How can a small protein hold on to a surface where greasy side chains lie among charged ones? This site on 30S ribosomal protein S15 from Pelobates mixes leucines and isoleucines with acidic residues and arginines. Covering the nonpolar groups is generally favorable, but a charge taken out of water needs a partner in return.

Target sequence: MYDYDPVRFGLSPREREGIIELLGLMDPIELNKLARTISGSKRVRRGTGKAPSALTGLDTAIDLILKRTRNAEQLLKRKKVSHEVIFQYLRGKNVRVPDTYKKPDLINNVLKLWGIQIEQ

Starting minibinder: MTLEELLEQIRYNKRRARIAKALGDREAYKYYRREYGRYKMLYYKQKNAKTLRRLMRKYLGDDAQ

The predicted pose of the binder on its target:
């Protein structure tokens, strides 16, 4: 049995699509906070007063997140990716889950959605 | 739905949830809180639709089947 695939060097197209859709449901303020956390920047924005609107915070934030994410599960586990965002993402994909599901159960459902590609 | 219609649904469901909570109607409260959350996320999805389409094109590559 080959285990050479447990280390993914990049996100699959399905993972990238799902991440973009999921992040697009977030409040832009929270999304920007997530992007800053992922980039490791602790500074107040260096270009304060400069044109952050030249690239909407959305473009820059999602691009940064995608370029820095090697593992979809680790992204979903981050605190700034809320239970509510994941729940509503699944609802929008017609995946019904009980209201009692906790975040790990929601993440498992998302990973199934993104990773279930057999012959289909 | 237009962005304005989505904002109306957000306001409506928030108000109805507040009323349901004040009346102690737990089932109505759950319903309206869930609808409030749903319309909020639909609002951001639609508000950001052009940006999301651009990012999809950039990162998805239709040749990745």
């Amino acid at each position: 049995m080959y285990d050479y695939d447990p280390v993914r060097f990049g996100l699959s197209p399905r993972e990238r699509e799902g991440i973009i859709e999921l992040l697009g449901l977030m409040d832009p303020i929270e999304l920007n906070k997530l992007a800053r956390t992922i980039s490791g920047s602790k500074r107040v924005r260096r270009g304060t007063g400069k044109a952050p609107s030249a690239l909407t915070g959305l473009d820059t934030a999602i691009d940064l997140i995608l370029k820095r994410t090697r593992n979809a599960e680790q992204l979903l586990k981050r605190k700034k990716v809320s239970h509510e965002v994941i729940f509503q993402y699944l609802r929008g994909k017609n995946v019904r889950v009980p209201d009692t599901y906790k975040k790990p159960d929601l993440i498992n459902n998302v990973l199934k959605l993104w990773g279930i590609q057999i012959e289909q | 739905m237009t962005l304005e219609e989505l904002l109306e649904q957000i306001r409506y469901n928030k108000r109805r949830a507040r009323i349901a909570k004040a009346l102690g109607d737990r089932e109505a409260y759950k319903y309206y809180r869930r609808e409030y959350g749903r319309y909020k996320m639909l609002y951001y999805k639609q508000k950001n639709a052009k940006t999301l389409r651009r990012l999809m094109r950039k990162y998805l590559g239709d040749d990745a089947q």

Every structure here is computed, and every change in binding is a judgment drawn from a predicted interface, with nothing measured. Each mutant is made from, and compared with, the current lead, which at first is the starting design. All substitutions are in the binder, and in its second helix unless noted.

## E35Q and L60A

Binder E35 forms a salt bridge with target R91, and binder L60 rests against target P13, R16 and E17. What happens when E35Q removes the charge and L60A shortens the leucine?

Computed binding holds about level, and the current lead stays. Neither new residue keeps a steady contact, which suggests that the original contacts at these two positions are dispensable here.

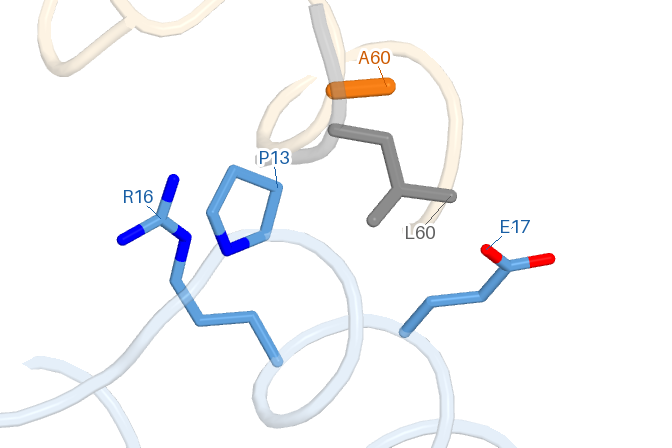
L60A beside target P13, R16 and E17, with the old side chain gray, the new one orange and the target's residues blue. Each close-up shows one of several predicted models, with close polar atoms joined by dashes; the text goes by what most predictions agree on, which may be fewer bonds.

## R34T, M41Y and L52S

Binder R34 pairs with target D99, M41 touches target L25, E84, V85 and Q88, and L52 meets target G24 and L58. How do R34T, M41Y and L52S fare together?

Computed binding goes down, and the mutant cannot be placed reliably on the target. A lost charge pair, a bulky ring or reduced nonpolar contact could each be responsible.

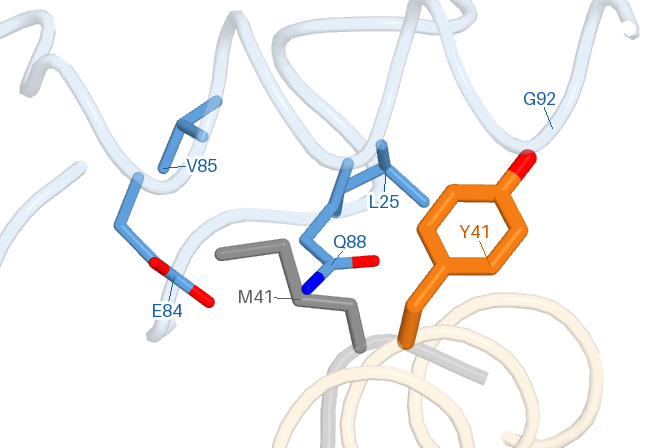
M41Y, laid onto the earlier design's pose, near target L25, E84, V85 and Q88.

## Y59K

Binder Y59 lies against target I20, D63 and L66, with a hydrogen bond to D63 and a backbone hydrogen bond to target R16. What does Y59K do next to that aspartate?

It is predicted to diminish binding, and no dependable pose emerges. Lysine could pair with an acid, but it probably cannot replace a broad ring that covers nonpolar surface while offering a hydroxyl.

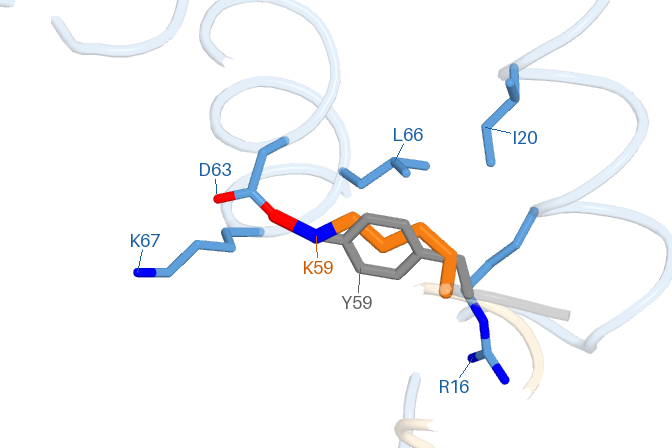
Y59K among target R16, I20, D63, L66 and K67.

## L55N

Binder L55 sits against target I20 and I62. What follows from L55N, which keeps roughly the same size but makes the side chain polar?

Computed binding falls, leaving the binder's placement uncertain. The likely reason is that two isoleucine side chains offer an amide no hydrogen bonds to replace those it makes with water.

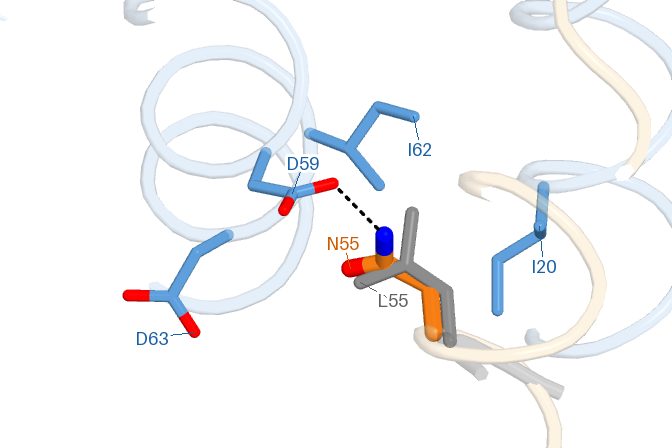
L55N near target I20, D59, I62 and D63.

## L52Y

Binder L52 contacts target G24 and L58. How does the aromatic ring of L52Y suit that spot?

Predicted binding goes down, and the complex has no well-defined arrangement. Glycine lets a neighboring helix come close, so the space over target G24 may fit a leucine but be cramped for tyrosine.

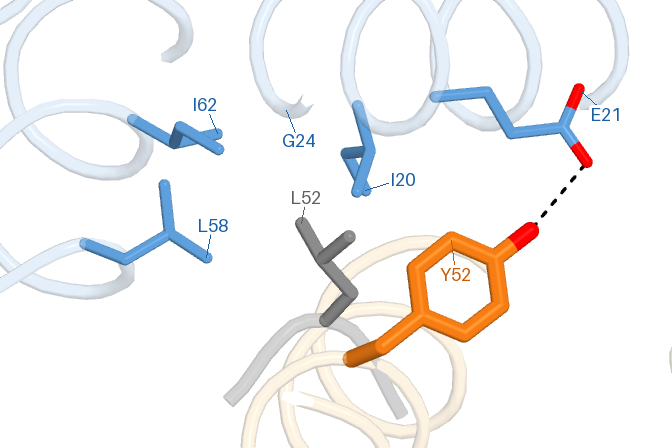
L52Y with target I20, E21, G24, L58 and I62.

## L42K and D62E

Neither binder L42 nor binder D62, which lies in a loop, touches the target consistently. What comes of adding a charge with L42K and lengthening an acid with D62E?

Computed binding is essentially unchanged, and neither substitution is kept. The new residues also lack steady contacts. Binder M41 loses its contact with target E84, apparently at little cost.

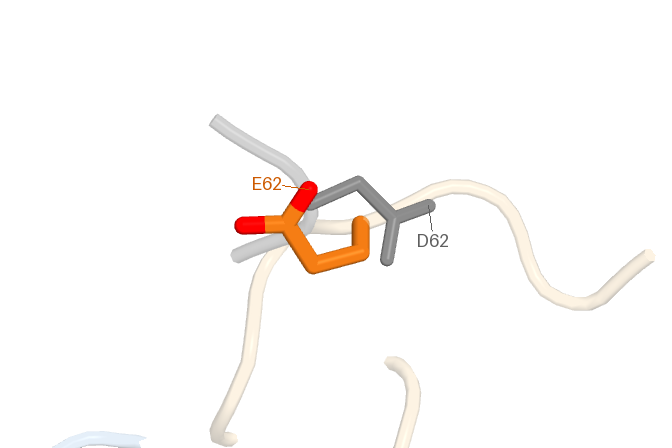
D62E, with no target residue close enough to be drawn.

## M41A

Binder M41 reaches target L25, E84, V85 and Q88. What happens when M41A cuts it back to a methyl group?

Computed binding goes up, and this mutant becomes the current lead. Alanine still touches target L25 and Q88, and binder N48 gains a hydrogen bond to the backbone of target G24. Perhaps the smaller residue lets the helix settle more comfortably; touching many neighbors does not guarantee a good fit.

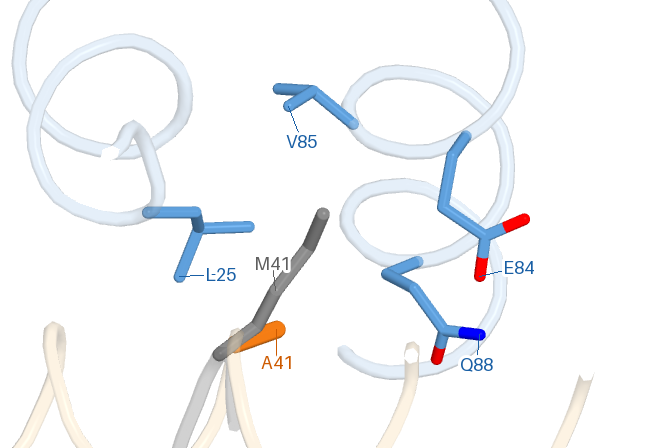
M41A beside target L25, E84, V85 and Q88.

## G37L

One helical turn away, binder G37 only grazes target E84 and Q88. What does adding a side chain through G37L do?

The substitution is predicted to diminish binding. Leucine does reach target E84, but a large greasy group may crowd the acid or screen it from water without supplying a partner.

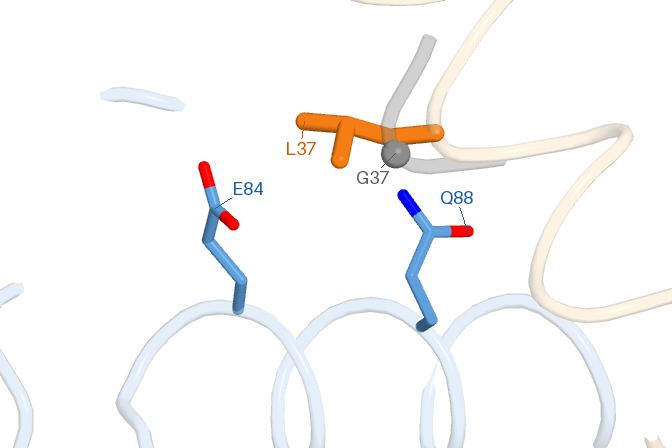
G37L next to target E84 and Q88.

## N48G, T51I and L60F

Binder N48 hydrogen-bonds to the backbone of target G24 and touches target L58. Binder T51 meets target L58 and D59, and binder L60 meets target P13 and E17. Where do N48G, T51I and L60F take the design?

Computed binding drops steeply, with no trustworthy pose. Glycine removes the amide and tends to loosen a helix, while the other substitutions add bulk, but their separate effects are unknown.

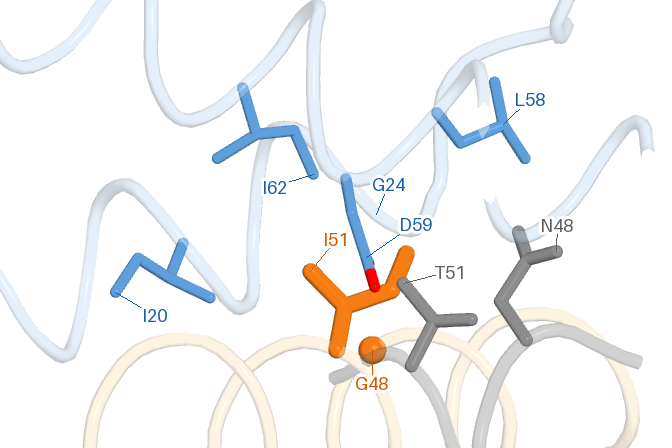
T51I and N48G near target I20, G24, L58, D59 and I62.

## G37S and R38Y

Binder G37 skims target E84 and Q88, and binder R38 lies against another arginine, target R91. What is the effect of G37S with R38Y?

The pair is predicted to boost binding greatly, and both join M41A in the current lead. S37 contacts target E84 and Q88, Y38 contacts target Q88 and R91, and binder R34 now reaches E84. The gain comes even though binder A41 loses target Q88 and binder N48 loses its hydrogen bond. Tyrosine plausibly relieves repulsion between positive charges, and a small polar serine may suit its neighbors better than leucine does, but neither can be credited alone.

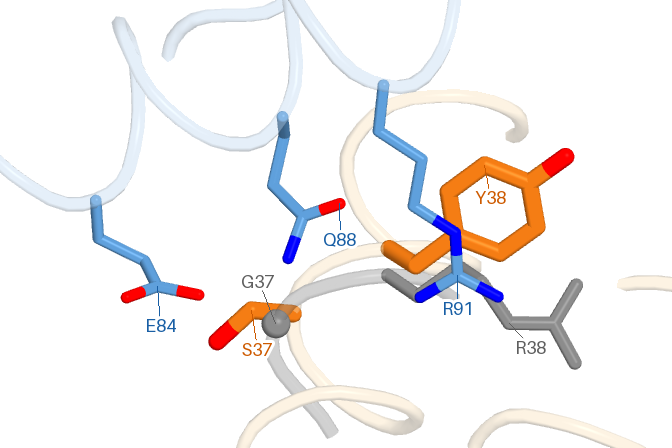
R38Y and G37S with target E84, Q88 and R91.

## L60P

Near the end of the helix, binder L60 touches target P13 and E17. How does L60P play out there?

Computed binding declines. Proline only brushes target P13 and R16, and binder Y59 loses its backbone hydrogen bond to R16. Proline's constrained backbone probably distorts the helix end and disturbs its neighbor.

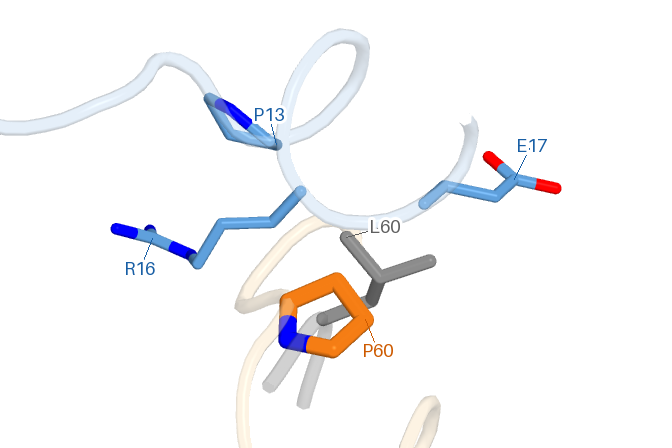
L60P near target P13, R16 and E17.

## T51E

Binder T51 rests on target L58 and D59. Does the negative charge of T51E change anything?

Predicted binding stays about the same, so the current lead keeps threonine. Glutamate touches the same residues, and its flexible chain may hold the charge clear of the aspartate.

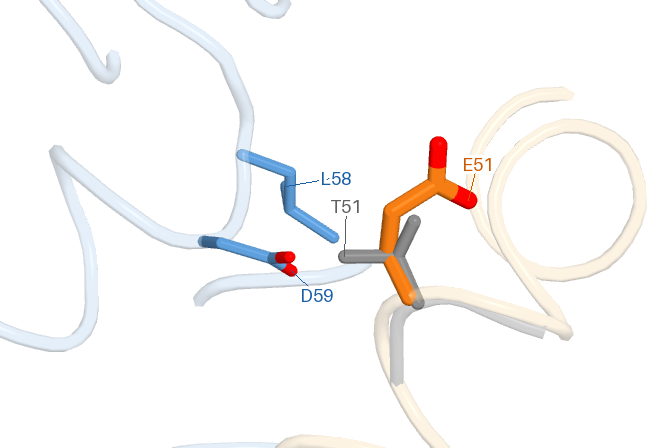
T51E beside target L58 and D59.

## K40R, Y44F and K58R

Binder K40 hardly reaches target D27, binder Y44 covers target L25, M26, D27 and P28, and binder K58 forms a salt bridge with target D63. What do the conservative substitutions K40R, Y44F and K58R add up to?

Computed binding rises, and all three pass into the current lead. R40 now forms a salt bridge with target D27, while F44 and R58 keep their predecessors' contacts. The new charge pair is an appealing explanation, though no mutant tests it separately.

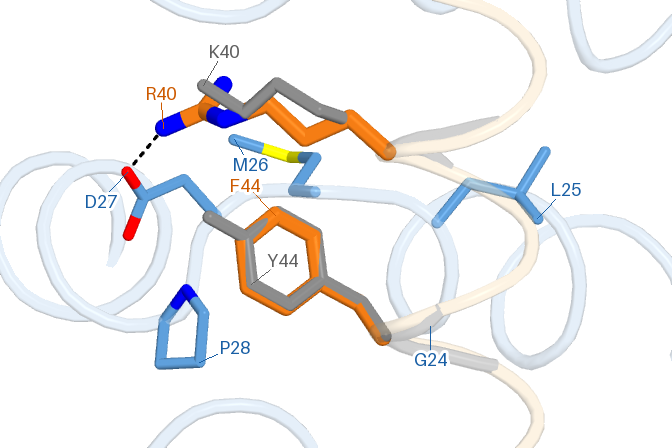
Y44F and K40R along target G24, L25, M26, D27 and P28.

## E35R

Binder E35 still pairs with target R91. What happens when E35R reverses its charge?

Computed binding goes down sharply. R35 finds no steady contact. Binder Y38 loses its contact with target Q88, and binder R34 its backbone hydrogen bond there, although binder A41 regains Q88. Since the mutant carrying neutral glutamine holds level, repulsion from target R91 is a likelier cause than the missing salt bridge alone.

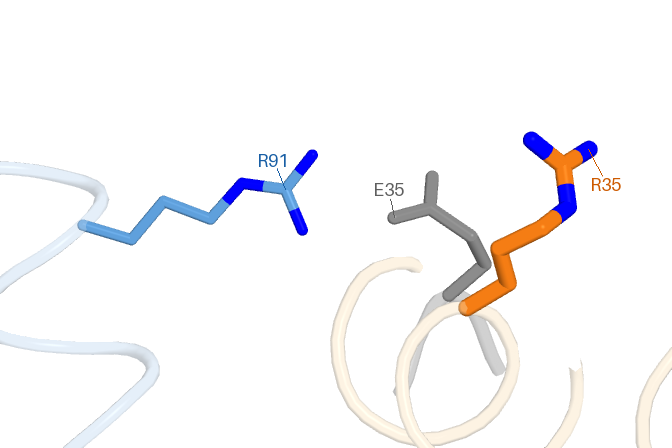
E35R with target R91.

## L60W

Binder L60 lies against target P13 and E17. What does the large ring system of L60W make of this position?

It is predicted to diminish binding. Tryptophan makes no lasting contact, though binder Y59 picks up packing against target R16. Alanine appears tolerated here, so awkward bulk may matter more than the loss of leucine's contacts.

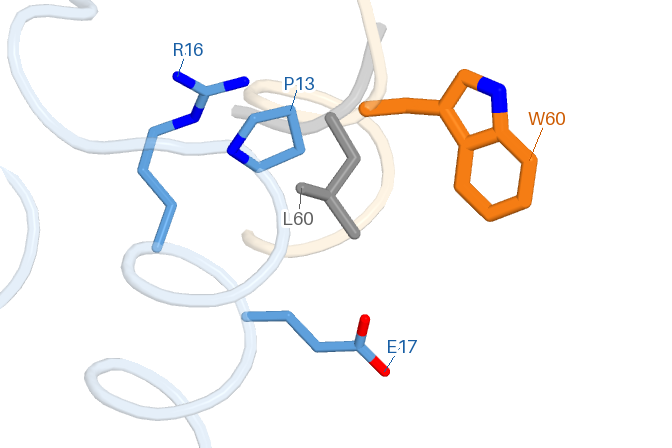
L60W beside target P13, R16 and E17.

## A41R and K45D

Binder A41 and K45 both touch target L25. How does the interface respond to A41R with K45D?

A large fall in computed binding follows, and the binder's position becomes uncertain. Arginine may overfill a spot that favors alanine, and aspartate lacks the long hydrocarbon stem that lysine can lay against a leucine. Either or both could be responsible.

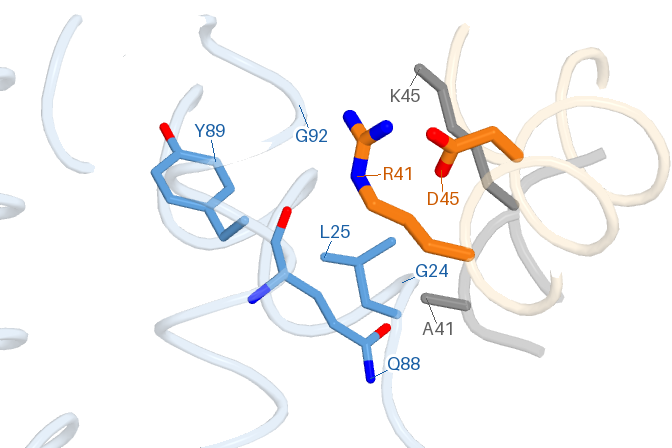
A41R and K45D near target G24, L25, Q88, Y89 and G92.

## What does this target want?

The best design carries G37S, R38Y, K40R, M41A, Y44F and K58R. Its interface is confidently modelled, and its computed binding is far above that of the start.

Final sequence: MTLEELLEQIRYNKRRARIAKALGDREAYKYYRREYSYYRALYFKQKNAKTLRRLMRRYLGDDAQ

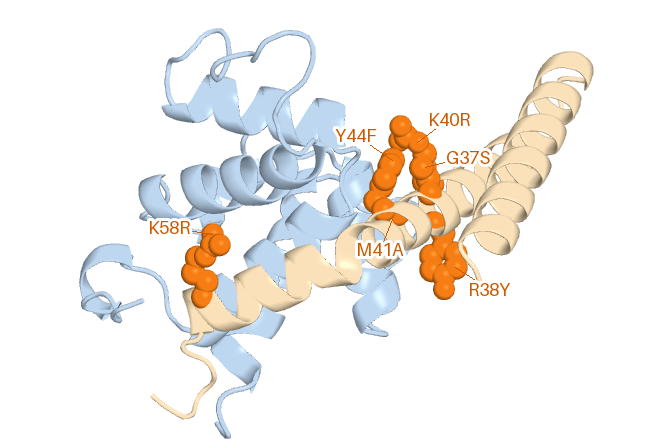
The whole final complex, with the target pale blue, the binder pale orange and the side chains that differ from the start as orange spheres.

The predictions favor a helix with a well-fitted nonpolar face. Binder L52, L55 and Y59 cover the patch around target I20, G24, I62 and L66, with binder M56 alongside. A small alanine at binder position 41 suits target L25, beside an aromatic ring at 44. Facing target E84, Q88 and R91, the favored combination is serine at binder position 37 and tyrosine at 38.

Around this face, binder R34 pairs with target E84 and D99, R40 with target D27, R54 with target D59, and R58 with target D63, though none of these pairs is tested alone. Binder position 35 is best kept acidic or neutral, and 51 accepts threonine or glutamate.

In the binder, the predictions disfavor positive charge near target R91, leucine at 37, bulk at 41, tyrosine at 52, a polar amide at 55, lysine at 59, and proline or tryptophan at 60.